# Editing a minibinder against Arabidopsis CLPT1

The target is CLPT1, a subunit of the chloroplast Clp protease of Arabidopsis thaliana: STVLNVPIAQPENGSSDKIPKWSARAIKSLAMGELEARKLKYPSTGTEAILMGILVEGTSTVAKFLRGNGVTLFKVRDETLSLLGKSDMYFFSPEHPPLTEPAQKAIAWAIDEKNKSDVDGELTTAYLLLGVWSQKDSAGRQILEKLGFNEDKAKEVEKSMNEDVDLSFKKQGQ

The starting design is a 76-residue minibinder: SRMDQVDAIWELINKFFAALEAGDRKEARKYLNKAGKALADLKKVIEKDPEGDQDAILLADSLADFYKLIKRQFNQ

A model of the two together, with the target as the first chain:
């Protein structure tokens, strides 16, 4: 598949047939995460790759929040290389590295959380970030913690879960 | 700032996708070309100070790869 195609996870057993609409920023963040894993020649796209994708897209409320709190692309990439190693150990990396199990669970969490929400709207990048945060043993979570992200900051993200719509209007006003 | 340039490039890319969704290929081409020029300008700024903003360097590299991919797909 192409970078413009983001796999939308099917509901798990017992879930409704409703698939929430993803925001454009969330779709691009996930696509950029796959591309970052490919650039590092990793065999799969993990929660750390989703985190990098959020930061590369860079225009969402949560991307700006992360940068403002010291969770920057350079530091996340540096921590990724330190934690997971360089590409030398992976002779063959797929053109479209598949999601790891924690990355799949992060996305499933985001979908479930949006479906539980009483708020109309899209699955925004904030849902993706909190999905990564929910995967306590994953590389993305470990990197967030090492760079100072914590439960209080996660609660701040929860307050802004639908702000991506507002940011598009603010860009026009500048 | 270099982050303002990155934001501007994404804004142009977002307008490209909006034009594609609207079926307006001439408008999409316009924004794609503008994004390419803005990306080239950012790369020149980075070349003048390659030890400077490490985040901008990584962002520019990632944006260049993404731009190449969407341009290739658009030209199909």
């Amino acid at each position: 598949s192409t970078v413009l195609n983001v796999p939308i996870a099917q509901p798990e057993n017992g879930s409704s047939d409703k698939i929430p609409k993803w925001s454009a920023r969330a779709i691009k963040s996930l696509a950029m995460g796959e591309l970052e894993a490919r650039k590092l020649k990793y065999p799969s796209t993990g929660t750390e790759a989703i985190l990098m994708g959020i930061l590369v897209e860079g225009t969402s409320t949560v991307a700006k929040f992360l940068r403002g709190n010291g969770v920057t692309l350079f530091k996340v990439r540096d921590e990724t290389l330190s934690l997971l190693g360089k590409s030398d150990m992976y002779f063959f990396s797929p053109e479209h590295p598949p999601l790891t199990e924690p990355a799949q669970k992060a996305i499933a969490w985001a979908i479930d959380e949006k479906n539980k929400s009483d708020v109309d709207g899209e699955l925004t990048t904030a849902y993706l970030l909190l999905g990564v945060w929910s995967q306590k043993d994953s590389a993305g979570r470990q990197i967030l913690e090492k760079l100072g992200f914590n439960e209080d900051k996660a609660k701040e993200v929860e307050k802004s879960m639908n702000e991506d719509v507002d940011l598009s209007f603010k860009k026009q006003g500048q | 700032s270099r982050m303002d340039q990155v934001d501007a490039i994404w804004e142009l890319i977002n307008k490209f996708f909006a034009a594609l969704e609207a079926g307006d290929r001439k408008e999409a081409r316009k924004y794609l070309n503008k994004a390419g020029k803005a990306l080239a300008d950012l790369k020149k700024v980075i070349e003048k100070d390659p030890e400077g903003d490490q985040d901008a360097i990584l962002l520019a590299d990632s944006l260049a790869d993404f731009y190449k991919l969407i341009k290739r797909q658009f030209n199909q």

The binder lays its first and third helices across a mostly helical site. Helix 1 meets target K28, M32 and the stretch from V56 to T59. Helix 3 runs from target L73 and F74, past the charged pair E36 and K39, to a hydrophobic patch at M32 and L35.

All structures here are modeled, so read every effect on binding as a prediction, not a measurement. Each mutant is made from, and compared with, the best design so far, called the template.

## 1. D55Y

Binder D55, on helix 3, hydrogen bonds to the backbone of target L73 and F74 and rests against F74. Is D55Y something I'd regret ordering? Probably; predicted binding gets far worse.

The mutant has no reliable docking position. Tyrosine likely cannot replace a compact carboxylate as a partner for that backbone.

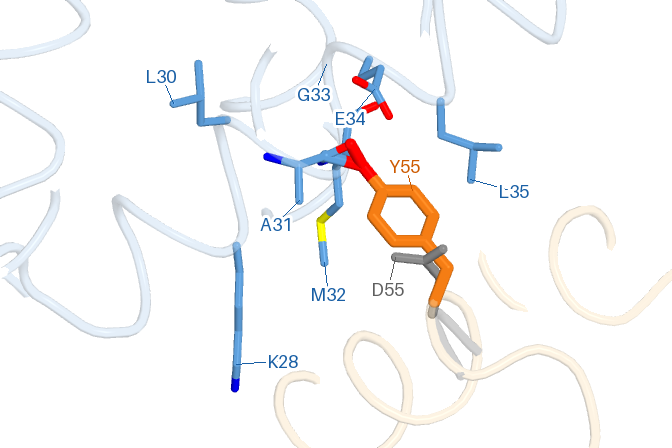
D55Y near target K28, M32 and L35, with the template laid onto the mutant's pose, the old side chain in gray, the new in orange and target residues in blue. Only one of the repeated predictions is pictured each time, with dashes for its possible hydrogen bonds; some don't hold up in repeat predictions, and the text doesn't count them.

## 2. W10I/F17E/Q54W

Binder W10 lies against target K28, M32, V56, E57 and T59, hydrogen bonding to the V56 and E57 backbone. Binder F17 touches target L4 and K28, while Q54 touches target F74. Does binding drop with W10I/F17E/Q54W? No, it is predicted to hold steady.

The binder shifts. I10 keeps only target E57 and T59, E17 forms a salt bridge with target K28, and W54 stays on target F74. Binder I13 and F66 also reach K28, so gains may offset losses. The template stays as it is.

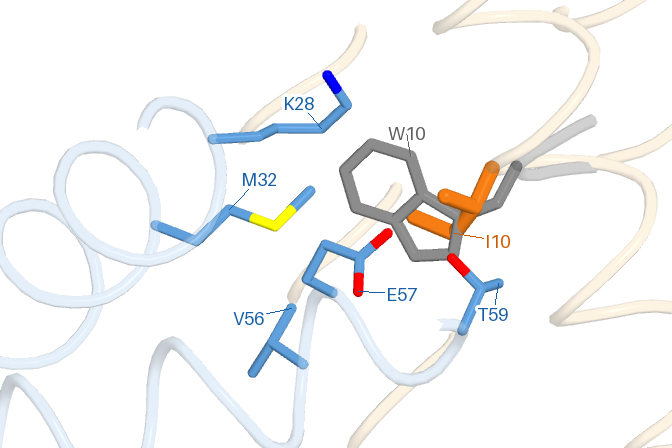
W10I beside target K28, M32, V56, E57 and T59.

## 3. Q54K/L58W/S62Q

On helix 3, Q54 touches target F74, and L58 sits against target L73, F74 and R77. Binder S62 hydrogen bonds to target E36 and K39 and contacts V56. Is Q54K/L58W/S62Q an upgrade? No, it is a large predicted downgrade.

No convincing complex emerges. Larger side chains may crowd this face, and the lysine may be repelled by target R77, but no single edit can be blamed.

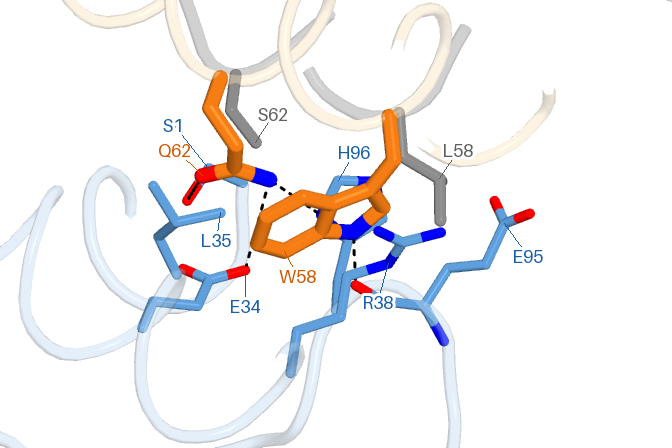
L58W and S62Q near target E34, L35, R38 and E95, with the template laid onto the mutant's pose.

## 4. D55E

Binder D55 holds the backbone of target L73 and F74, and D55E lengthens it by one carbon. Would I regret ordering it? No, it improves predicted binding.

E55 keeps the backbone hydrogen bonds, settles against target T72 and L73, and adds a salt bridge to target R67. The extra reach apparently lets one carboxylate serve both the backbone and the arginine. D55E joins the template.

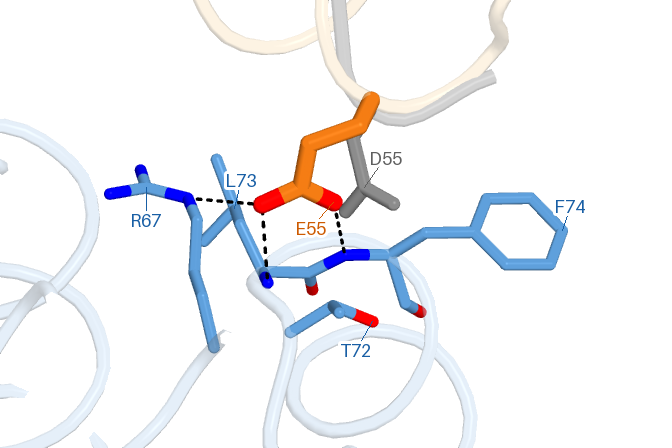
D55E with target R67, T72, L73 and F74.

## 5. S1N/Q5R/L20I

Binder S1 and Q5 have no lasting contact with the target, and L20 only grazes target V3. Does S1N/Q5R/L20I make binding drop? No, modeled binding stays about level.

None of the new residues engages the target steadily, and binder W10 loses its packing against target V56. These positions seem too peripheral to matter much, and the edits are not kept.

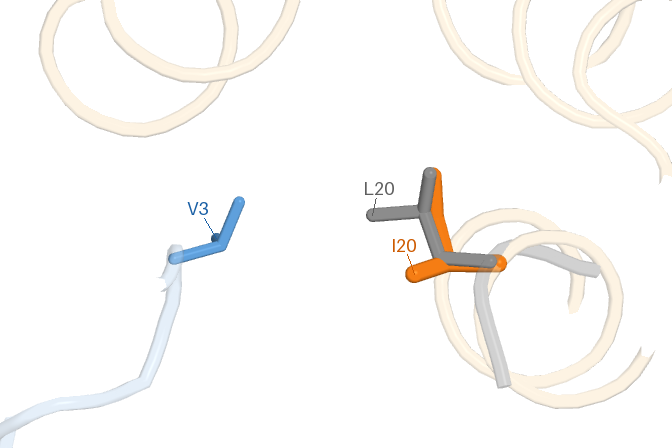
The L20I edit of this mutant, with target V3.

## 6. L20I

Here L20I comes alone, moving the branch point of the side chain that brushes target V3. Is it an upgrade over the template? No, the prediction is a sideways move.

I20 touches V3 just as lightly, and binder Q73 gains a hydrogen bond to the backbone of target L4. This edge seems too loosely packed to distinguish the isomers. The template keeps leucine.

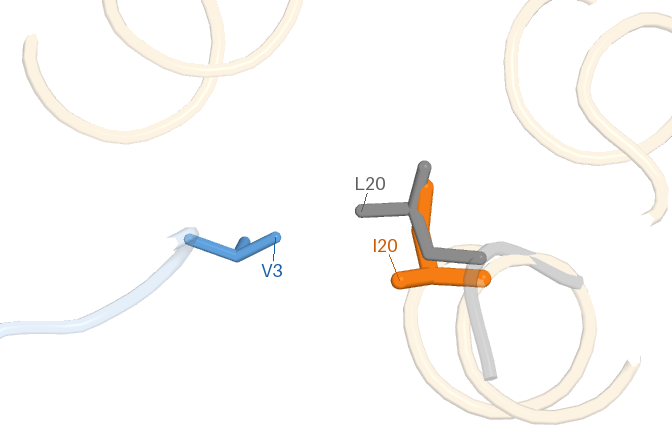
L20I next to target V3.

## 7. W10A

W10A removes the ring that spans target K28, M32 and T59 and bonds to the backbone of V56 and E57. Is this an order I'd regret? Probably; binding is expected to get far worse.

The binder can no longer be placed with confidence. A methyl group offers neither the indole's surface nor its hydrogen bond donor, which suggests that this position is an anchor.

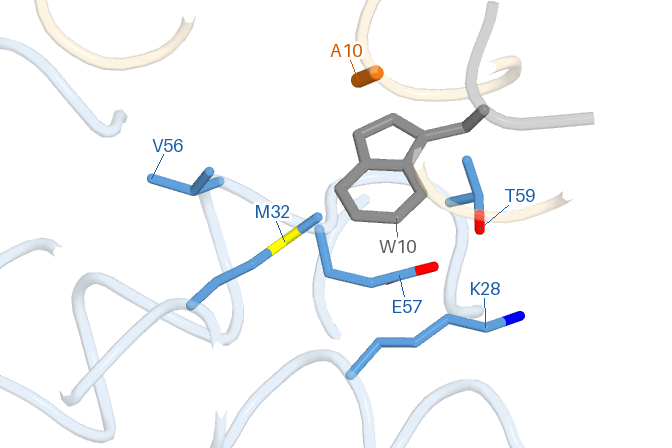
W10A with target K28, M32, V56, E57 and T59.

## 8. N14Q

In the current template, binder N14, a turn along from W10, only skims target K28. Judge N14Q: does binding drop? Yes, the prediction is that it drops.

Q14 hydrogen bonds to target T59, but binder W10 loses its packing on target V56, and contacts with the target's N-terminal tail rearrange. The longer amide may disturb its neighbor, though the contacts give no clear cause.

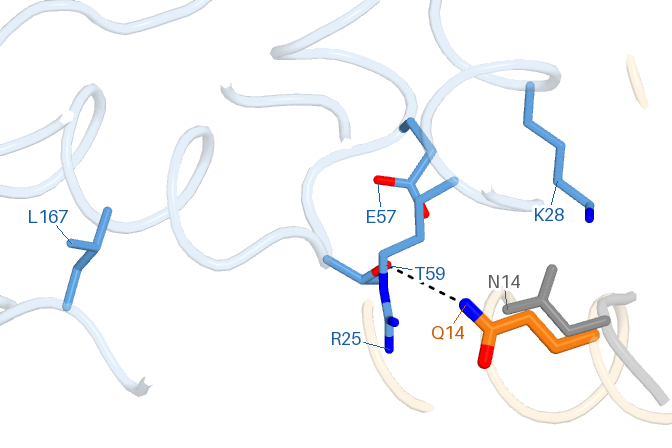
N14Q among target R25, K28, E57 and T59.

## 9. W10L

W10L puts an aliphatic side chain where tryptophan covers target K28 and M32 and bonds to the V56 and E57 backbone. Is it an upgrade? No, it is a steep downgrade in computed binding.

L10 reaches only target T59. The binder moves, separating its M3 and E55 from target R67 and its F17 from target L4. Hydrophobicity alone seems insufficient here. Isoleucine was tolerated in mutant 2, but other edits may have compensated there.

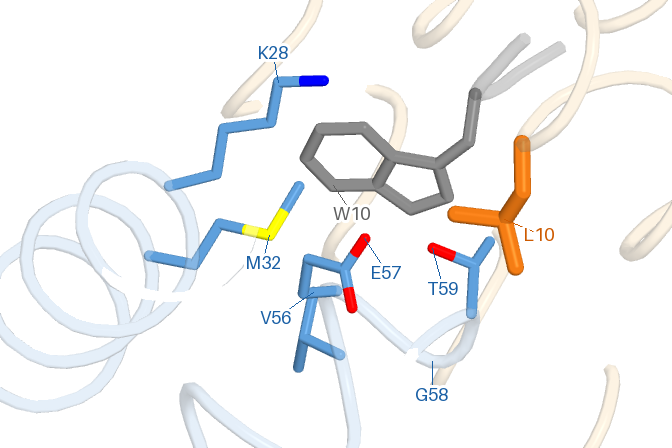
W10L facing target K28, M32 and V56 through T59.

## 10. E55V

Binder E55 pairs with target R67 and hydrogen bonds to the backbone of L73 and F74. Would I be sorry to order E55V? Probably; predicted binding is much weaker.

No dependable pose is found. Like tyrosine earlier, valine removes the carboxylate, strengthening the case that this stretch of target backbone needs an acidic partner.

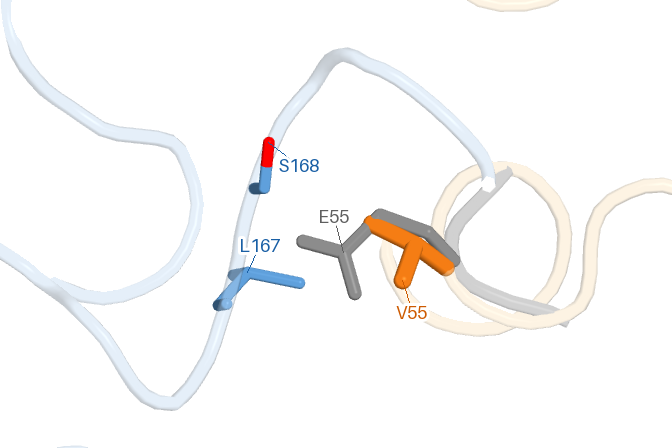
E55V near target L167 and S168, with the template laid onto the mutant's pose.

## 11. W10H/N14Y/D65Q

Binder W10 holds the backbone of target V56 and E57, N14 grazes target K28, and D65 forms a salt bridge with target K39. Does binding drop with W10H/N14Y/D65Q? No, it is predicted to climb.

H10 preserves the backbone bonds and adds a hydrogen bond to target K28. Y14 lies across target A24, R25 and K28 and bonds to E57. Q65 merely rests against target K39, which gains a hydrogen bond from binder S62. Histidine's ring NH plausibly stands in for tryptophan's, though this mutant cannot assign credit. All three edits enter the template.

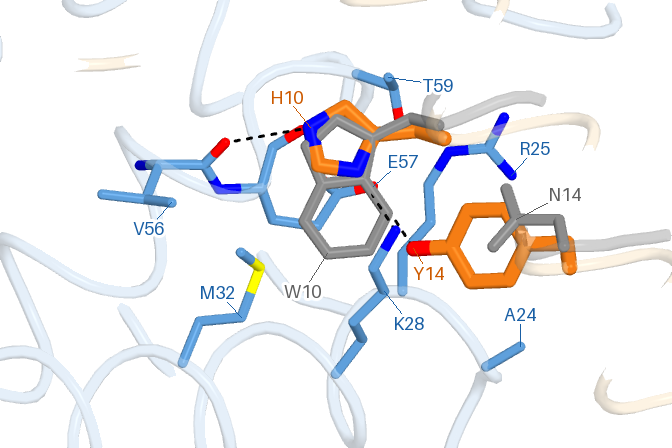
W10H and N14Y with target A24, R25, K28, V56 and E57.

## 12. Q65D

Binder Q65 leans on target K39, and Q65D restores the original aspartate. Is that an upgrade? Yes, a slight one in predicted binding.

D65 keeps the contact and regains the salt bridge, while binder E11 pairs with target R25. A negative charge seems to suit K39, implying that the previous gain came from the helix 1 edits. D65 is carried forward.

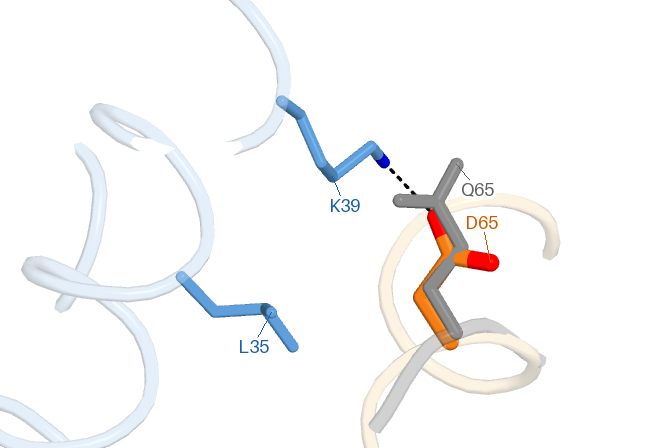
Q65D beside target L35 and K39.

## 13. L58Y/L69M

Binder L58 nestles against target L73, F74 and R77, while L69 has no regular partner on the target. Is L58Y/L69M something I'd regret ordering? Not really; expected binding is about unchanged.

Y58 keeps those contacts and hydrogen bonds to target E36 and R77, and M69 brushes target L4 and A31. However, binder H10 loses target M32 and the V56 backbone, so the changes may cancel. Neither edit is kept.

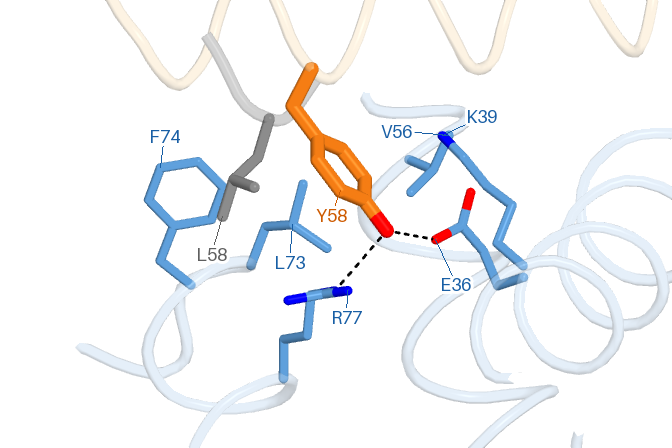
L58Y with target E36, L73, F74 and R77.

## 14. H10Q/Y14N

Binder H10 bonds to target K28 and the V56 and E57 backbone, and Y14 covers target A24, R25 and K28. Judge H10Q/Y14N: does binding fall? No, computed binding rises.

Q10 bonds to the backbone of target V56 and fits along E57, G58 and T59. N14 bonds to target K28 and T59. Binder F17 gains target K28 and binder L63 gains target V56, although the E11 and E55 salt bridges to target R25 and R67 disappear. Smaller polar residues may let the helices seat more snugly.

This becomes the template. It differs from mutant 4 only by W10Q, so the successive gains favor glutamine over tryptophan.

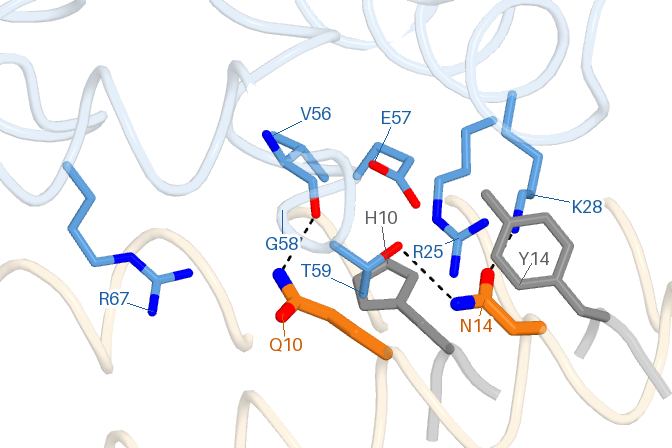
H10Q and Y14N with target R25, K28 and V56 through T59.

## 15. R72K

Binder R72, late in helix 3, makes only glancing contact with target E95. Is the charge-preserving R72K an upgrade? No, it is predicted to be a major downgrade.

K72 has no stable target contact. Binder F17 and L20 lose target L4 and V3, respectively, while binder Q10 loses target G58 but gains hydrogen bonds. These small changes do not readily explain so large a fall.

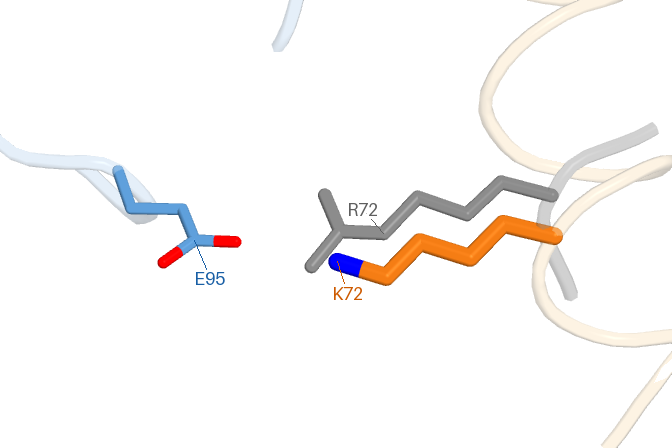
R72K with target E95.

## 16. M3L/Q10L/I70V

Binder M3 and I70 lightly touch target R67 and L4, respectively, while Q10 bonds to the backbone of target V56. Would I regret ordering M3L/Q10L/I70V? Probably; modeled binding gets far worse.

The docking becomes uncertain. Q10L is the natural suspect, since it removes a hydrogen bond donor and leucine fared badly here before, but the other edits may contribute.

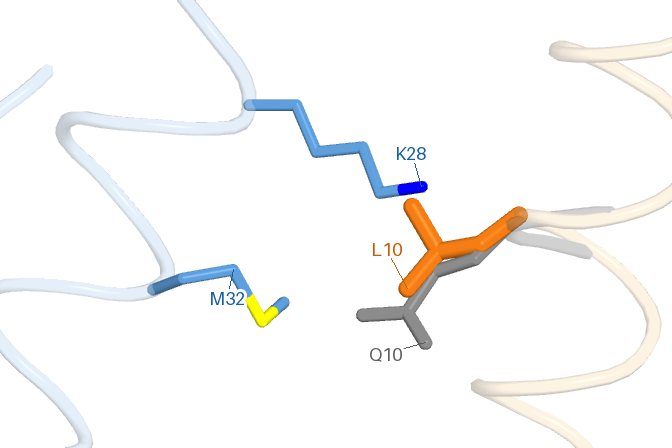
Q10L near target K28 and M32, with the template laid onto the mutant's pose.

## 17. Q73F

Binder Q73, near the C-terminus, rests against target V3. Does binding drop with Q73F? Yes, it is predicted to drop sharply.

No well-defined complex remains. A rigid aromatic ring may fit poorly beside the target's tail, but there are no reliable contacts to confirm that.

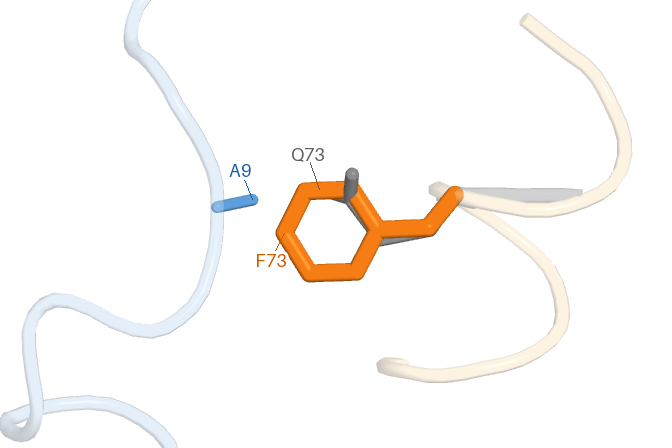
Q73F near target A9, with the template laid onto the mutant's pose.

## What CLPT1 wants from a binder

The best design overall is mutant 14: SRMDQVDAIQELINKFFAALEAGDRKEARKYLNKAGKALADLKKVIEKDPEGDQEAILLADSLADFYKLIKRQFNQ

Its net change from the start is just W10Q/D55E, yet its predicted binding is far better and its interface is confidently modeled.

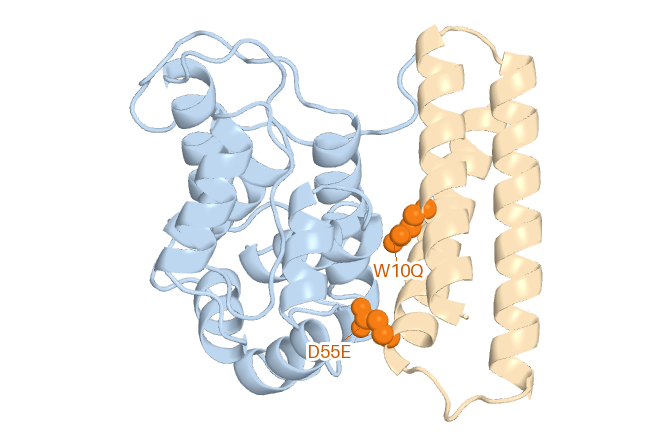
The final complex, with the target in pale blue, the binder in pale orange and the W10Q and D55E side chains as orange spheres.

The predictions favor two anchors on the target's backbone. Binder position 55 needs a carboxylate for target L73 and F74, preferably glutamate. Position 10 does best with a hydrogen bond donor for target V56: tryptophan and histidine serve, but glutamine, accompanied by N14, comes out ahead.

Around these anchors, the best model has hydrophobic contacts from binder F17, L58, L59, L63 and F66, covering target L4, M32, L35, V56, L73 and F74. The binder's small S62 bonds to target E36. Acids meet the target's basic residues, with binder D7 at R67 and binder D61 and D65 at K39. Among these supporting positions, only 65 is tested alone, and it slightly prefers aspartate to glutamine.

The predictions argue against tyrosine or valine at binder position 55, alanine or leucine at 10, glutamine at 14, and the bulkier Q54K/L58W/S62Q combination. They also favor keeping binder R72 and Q73, where lysine and phenylalanine, respectively, are costly even though the original contacts look modest.